Client: The target is a putative quinol monooxygenase from Roseobacteraceae.

Target sequence: MNDIVHWVLEVEVKPGCLDGFLALMTELIEVTRQETGALSYEWTFNEDKTVCCLYERYRTSDDALIHLSSFDTFETRFLDLCVPVDFTVMGRPSEALRAKLAPDAPSYRTFEAGFHKAAVADH

Starting minibinder sequence: PPETLHERRSAFVATLPERERRPARLAIAAFIIALDAEGGLSPEEERERLRRFLERLREELERRR

Here is the predicted structure of the unmutated complex.
Amino acid sequence: MNDIVHWVLEVEVKPGCLDGFLALMTELIEVTRQETGALSYEWTFNEDKTVCCLYERYRTSDDALIHLSSFDTFETRFLDLCVPVDFTVMGRPSEALRAKLAPDAPSYRTFEAGFHKAAVADH
Amino acid sequence: PPETLHERRSAFVATLPERERRPARLAIAAFIIALDAEGGLSPEEERERLRRFLERLREELERRR
Repeated sequence: MNDIVHWVLEVEVKPGCLDGFLALMTELIEVTRQETGALSYEWTFNEDKTVCCLYERYRTSDDALIHLSSFDTFETRFLDLCVPVDFTVMGRPSEALRAKLAPDAPSYRTFEAGFHKAAVADH
Repeated sequence: PPETLHERRSAFVATLPERERRPARLAIAAFIIALDAEGGLSPEEERERLRRFLERLREELERRR
């Protein structure tokens, strides 16, 4: 639990691309749901669906790297449909994760204090 | 293989101080959306348009420091 890494990625959806963006979102949610280390994966929109914020939480930096490896196969489709406008990474990402994210030039916010409650299993 | 617009944007943003990164991304996003809306440009023309825009954006950001 102390190794949580999470981030917010904000993108602008390109005009005329909303239907394709929503289709890609659905596909990515299904693929990411299969990742045991993906603790949160939420897509939220402003009122007219021109801006999307992705909220992602990973159990560890290695789990984030697993997700990013899977995302690599979707990246071209994603960037054809939207343009990133902000990327903030929070926690204590490993050196390997920082290296993987470096080309995207995120802002980093290092964990200082707090807690993250584990969800109660509902099965 | 030629650099994509995304690769160029990301490389440019990586050269900036942290506080300038969000404003730069917002300006570049608006430019790319306008470029897409114009249409009729080859990939080479799109890359040149972005290059010129980024030169002006860098000058503006440096002026504000």

Consultant: The structures and changes in binding described here are all predicted, not measured.

Client: Would the arginine 22 to alanine mutant be a stronger or weaker binder?

Consultant: Weaker, by prediction. Arg22, in the binder's second helix, forms salt bridges with the target's Glu10 and Asp86. Alanine has neither the charge nor the reach to pair with them, which may be why no reliable binding arrangement emerges. The starting design remains the current lead.

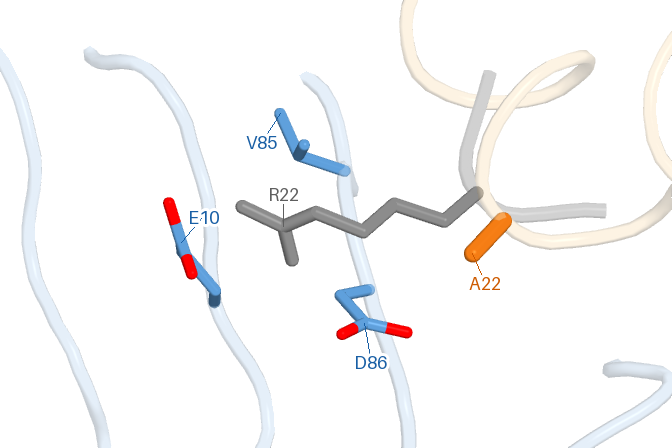
Arginine 22 to alanine, with the old side chain in gray, the new in orange, and target Glu10, Val85 and Asp86 in blue. Each close-up shows one of several predicted models, with close polar atoms joined by dashes; the text goes by what most predictions agree on, which may be fewer bonds.

Client: Were the binder to carry isoleucine 33 to arginine, how would it fare?

Consultant: It is predicted to fare far worse. Ile33, further along that helix, rests against target Glu12 and Pro15. Although arginine might seem a partner for the glutamate, the mutant cannot be placed with confidence. This spot may need compact, nonpolar packing instead.

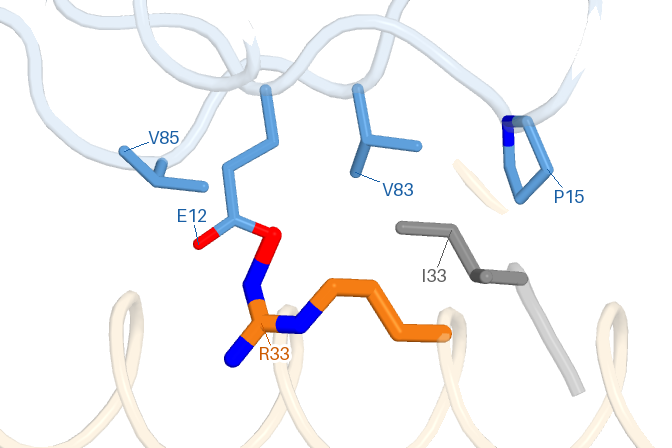
Isoleucine 33 to arginine, with target Glu12, Pro15, Val83 and Val85.

Client: Evaluate the effect of glutamate 18 to leucine on affinity.

Consultant: Predicted affinity decreases. Early in the second helix, Glu18 hydrogen-bonds to target Ser107 and pairs with target Arg109. Leucine can do neither, which plausibly explains why the complex becomes uncertain.

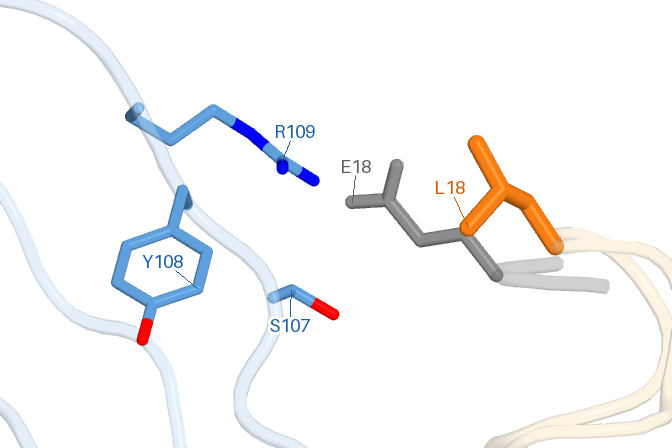
Glutamate 18 to leucine, with target Ser107, Tyr108 and Arg109.

Client: What would you expect from alanine 29 to serine?

Consultant: Expect weaker binding. The second helix's Ala29 lies against target Val83, while the mutant has no dependable fit. Serine's hydroxyl may add unwelcome bulk or polarity beside that hydrophobic side chain.

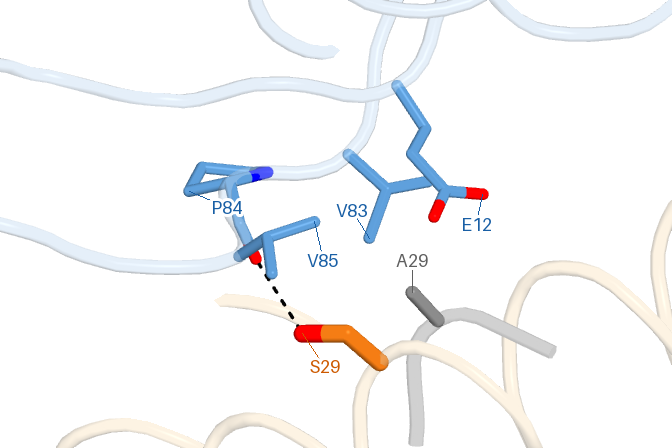
Alanine 29 to serine, with target Glu12, Val83, Pro84 and Val85.

Client: Explain briefly how arginine 19 to glutamate changes binding.

Consultant: It boosts predicted binding, and this mutant becomes the current lead. Neither residue at this second-helix position holds a contact with the target, and binder Ile33 loses its packing against target Glu12, so the contacts don't explain the gain.

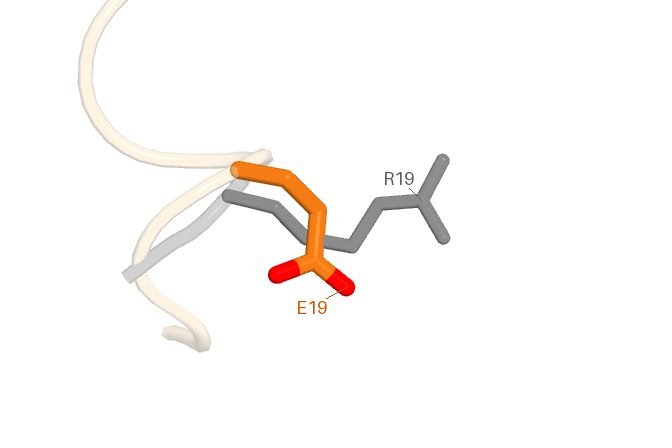
Arginine 19 to glutamate, with no target residue close enough to draw.

Client: Would alanine 14 to tryptophan make a stronger or weaker candidate?

Consultant: Much weaker, the predictions suggest. Ala14, in the first helix, only grazes target Ala105. Tryptophan packs against it and hydrogen-bonds to the backbone of target Ala102. Binder Arg25 gains a salt bridge to target Asp86, but binder Arg9 leaves target Pro84. Perhaps the large ring shifts the helix; added contacts need not mean a better fit.

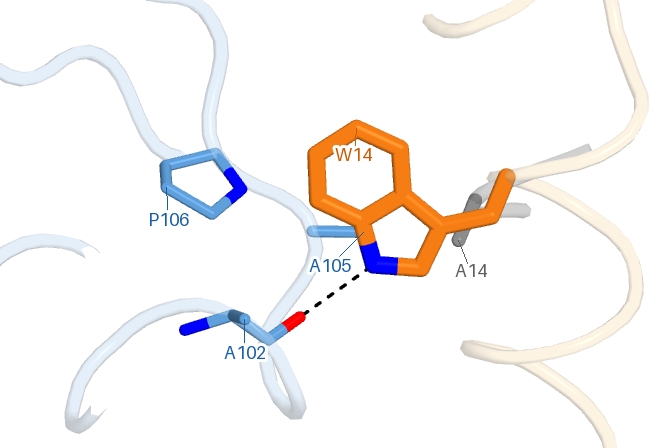
Alanine 14 to tryptophan, with target Ala102, Ala105 and Pro106.

Client: With glutamate 48 to arginine, how would the binder compare with the current lead?

Consultant: Likely on par, as modelled. This third-helix position makes no lasting contact with the target with either charge, and the substitution is not kept.

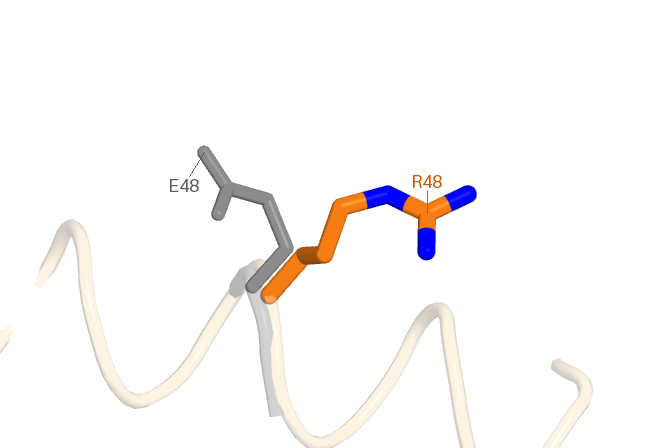
Glutamate 48 to arginine, with no target residue near enough to show.

Client: How does arginine 25 to lysine affect affinity?

Consultant: Computed affinity falls sharply. From the second helix, Arg25 lies against target Val85 and hydrogen-bonds to the backbone of target Asp104 and Ala105. Lysine keeps the Ala105 bond and pairs with target Asp86, but gives up Val85 and Asp104. Elsewhere, binder His6 and Ile33 gain packing while binder Arg9 and Ala29 lose theirs. Charge alone seems insufficient: arginine's broad, flat tip can span backbone oxygens in a way lysine's amine cannot easily match.

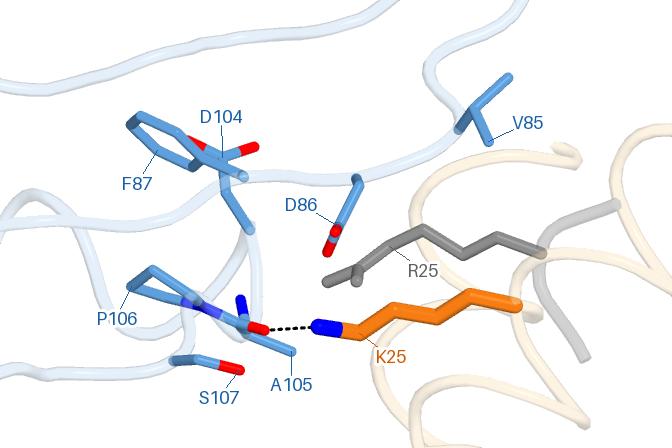
Arginine 25 to lysine, with target residues including Val85, Asp86, Asp104 and Ala105.

Client: What should I expect from histidine 6 to valine?

Consultant: Expect much weaker binding. His6, in the first helix, leans on target Leu79, and the mutant finds no convincing placement. Valine may be too short to reach, and its branching suits helices poorly.

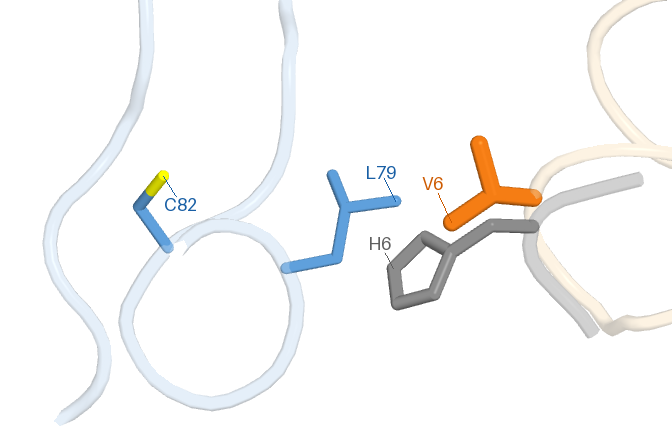
Histidine 6 to valine, with target Leu79 and Cys82.

Client: What does leucine 50 to phenylalanine do?

Consultant: It improves modelled binding and joins Glu19 in the current lead. Neither side chain steadily touches the target from this third-helix position. Better packing within the binder is possible, but the interface offers no explanation.

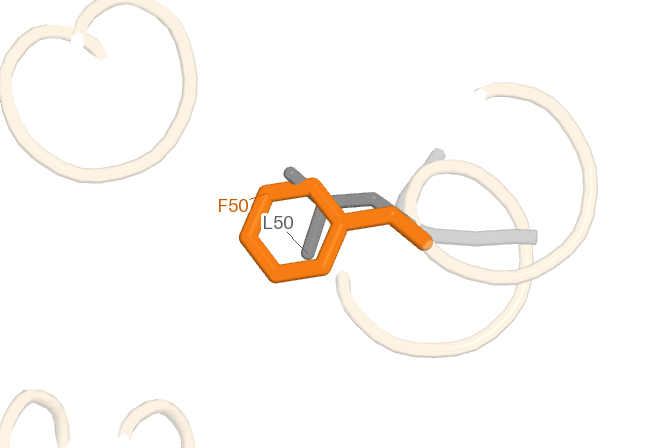
Leucine 50 to phenylalanine, with no target residue within drawing range.

Client: Would the alanine 29 to glycine mutant bind more strongly or more weakly?

Consultant: More strongly, by prediction, so the current lead takes on Gly29 too. Binder positions 29 and 32 now only brush target Val83, but binder Arg22 gains packing against target Val85, and binder Arg25 against target Pro84. Glycine usually destabilizes helices, yet removing the methyl group may let this one settle better on the target's strand.

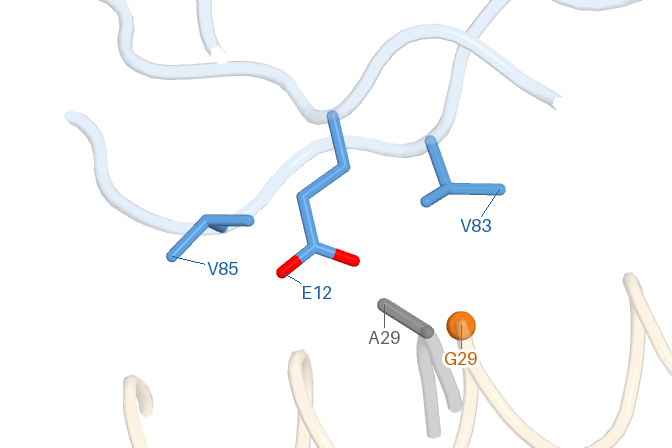
Alanine 29 to glycine, with target Glu12, Val83 and Val85.

Client: Were it to carry glycine 29 to valine, how would it fare?

Consultant: Far worse than the current lead, the predictions say. Valine presses on target Glu12, Val83 and Val85, and binder Arg25, Ile32 and Ile33 gain contacts. However, binder Arg9 and Glu18 lose packing against target Pro84 and Ser107, respectively, and binder Arg21 loses its hydrogen bond to target Ala105. Bulk here may lever other parts of the interface apart, consistent with glycine beating alanine and alanine beating serine.

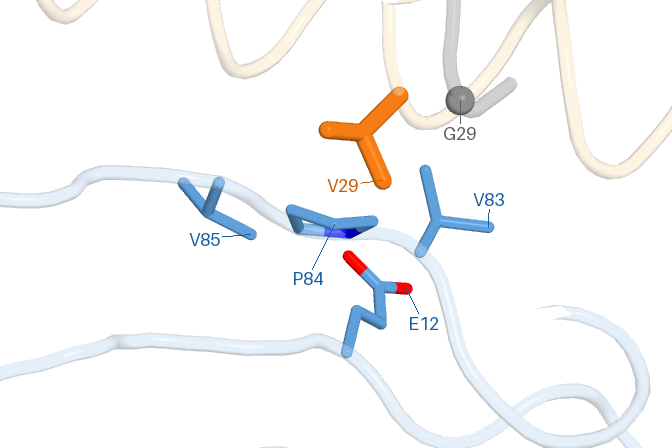
Glycine 29 to valine, with target Glu12, Val83, Pro84 and Val85.

Client: Evaluate arginine 22 to tyrosine for affinity.

Consultant: Predicted affinity drops steeply. In the current lead, Arg22 bridges target Glu10 and Asp86 and touches target Val85. Tyrosine, like alanine, yields no trustworthy complex. With small and large neutral replacements both losing, positive charge probably matters.

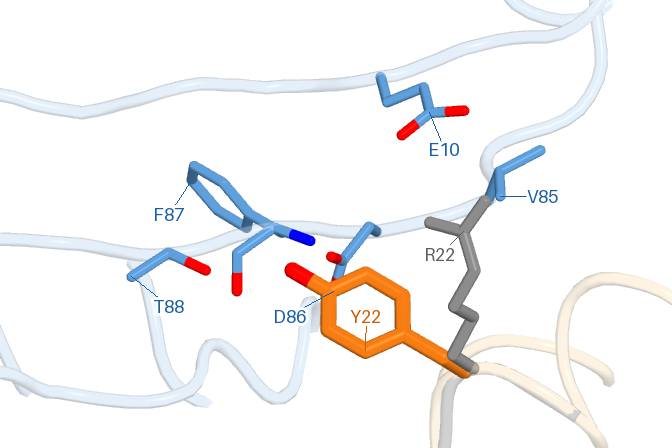
Arginine 22 to tyrosine, laid onto the earlier design's pose, with target residues including Glu10, Val85 and Asp86.

Client: What would you expect with histidine 6 to phenylalanine?

Consultant: Expect far weaker binding. Phenylalanine keeps the contact with target Leu79 and adds target Pro84, whose backbone now accepts a hydrogen bond from binder Arg9. But binder Arg22 and Arg25 lose the packing that came with Gly29. Since valine also loses, histidine's shape or polarity may matter more than hydrophobicity.

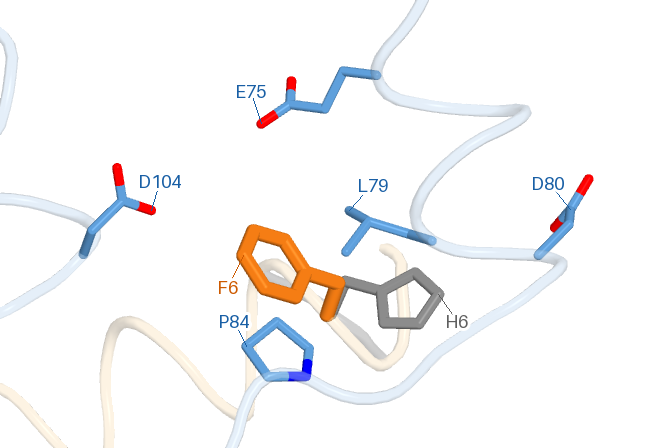
Histidine 6 to phenylalanine, with target residues including Leu79, Asp80 and Pro84.

Client: Explain how valine 13 to arginine changes binding.

Consultant: It severely erodes predicted binding. Val13, in the first helix, sits against target Ala105; with arginine, the binder's placement is unresolved. A long, charged side chain probably fits this small nonpolar contact poorly.

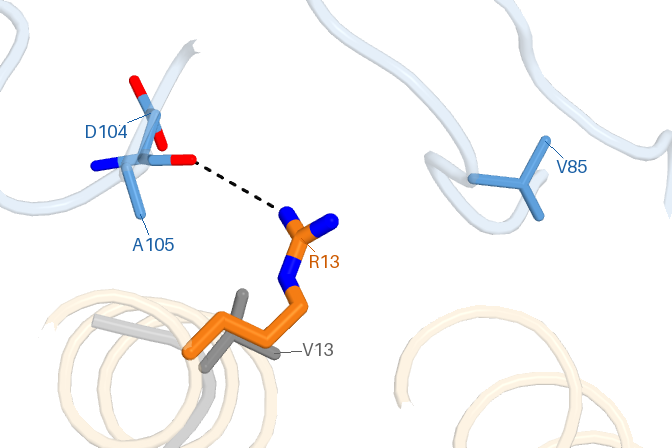
Valine 13 to arginine, with target Val85, Asp104 and Ala105.

Client: Would valine 13 to tryptophan be stronger or weaker?

Consultant: Weaker, as computed. Tryptophan trades target Ala105 for target Pro84 and Asp104, while binder Ser10 and Arg21 gain packing against target Pro103 and Ala105, respectively. Together with the arginine result, this suggests a preference for a compact side chain.

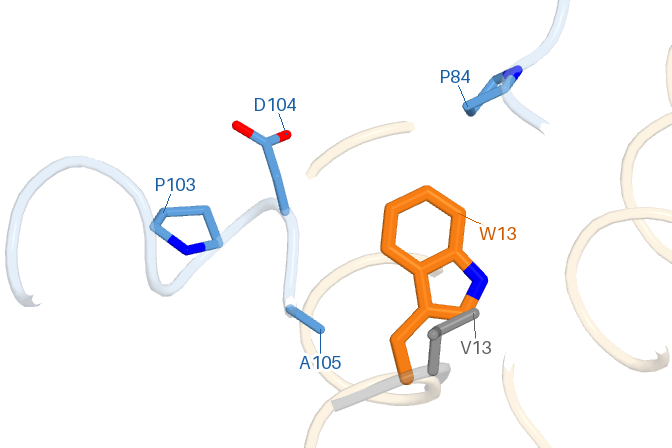
Valine 13 to tryptophan, with target Pro84, Pro103, Asp104 and Ala105.

Client: How would isoleucine 32 to methionine fare against the current lead?

Consultant: Worse, by prediction. Ile32, in the second helix, skims target Lys14 and Val83, whereas methionine keeps no consistent contact. Its flexibility may cost something, though such light contacts explain little.

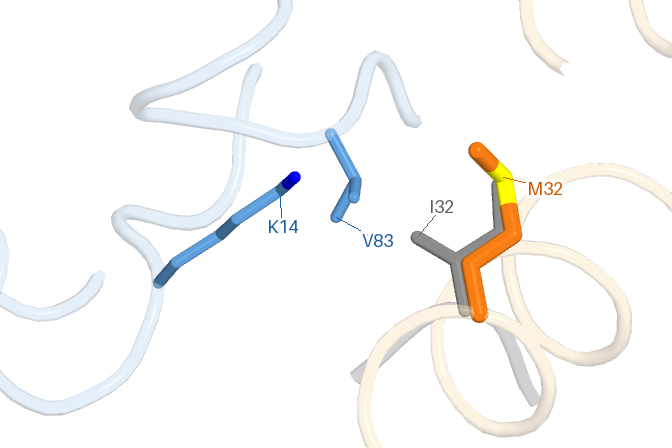
Isoleucine 32 to methionine, with target Lys14 and Val83.

Client: Which design is best overall?

Consultant: The one combining arginine 19 to glutamate, leucine 50 to phenylalanine and alanine 29 to glycine. It is predicted to bind far better than the start, with a confidently modelled interface.

Its sequence: PPETLHERRSAFVATLPEEERRPARLAIGAFIIALDAEGGLSPEEERERFRRFLERLREELERRR

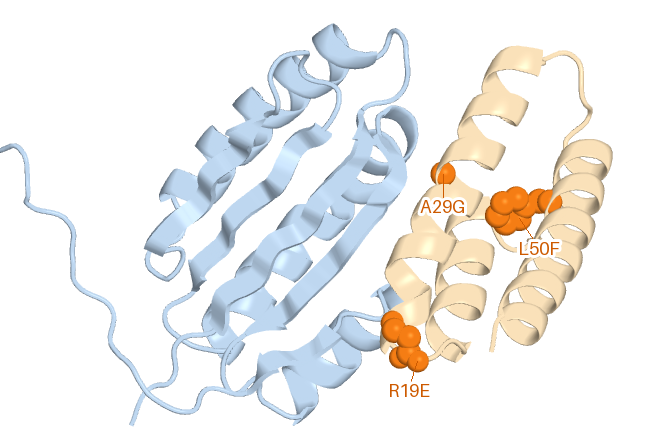
The whole final complex, with the target in pale blue, the binder in pale orange and side chains that differ from the start as orange spheres.

Client: What does this target want from a binder?

Consultant: The predictions favor a second helix with matched charges: binder Arg22 against target Glu10 and Asp86, and binder Glu18 against target Arg109. Binder position 25 favors arginine over lysine for bonding to the backbone of target Asp104 and Ala105. Packing is best served by modest side chains, with binder His6, Val13 and Ile33 on target Leu79, Ala105 and Pro15, respectively, and binder Gly29 and Ile32 lying lightly over target Val83.

Other contacts are untested by substitution. Binder Arg9 and Leu26 rest on target Pro84 and Val85, binder Ser10 and Arg21 bond to the target's backbone, and binder Asp36 pairs with target Lys14. Outside these contacts, binder Glu19 and Phe50 help for unclear reasons.

The predictions argue against neutralizing binder positions 18 or 22, adding bulk at 13, 14 or 29, making 6 purely hydrophobic, or putting arginine at 33. They favor preserving the fit of the whole interface over adding contacts at any one spot.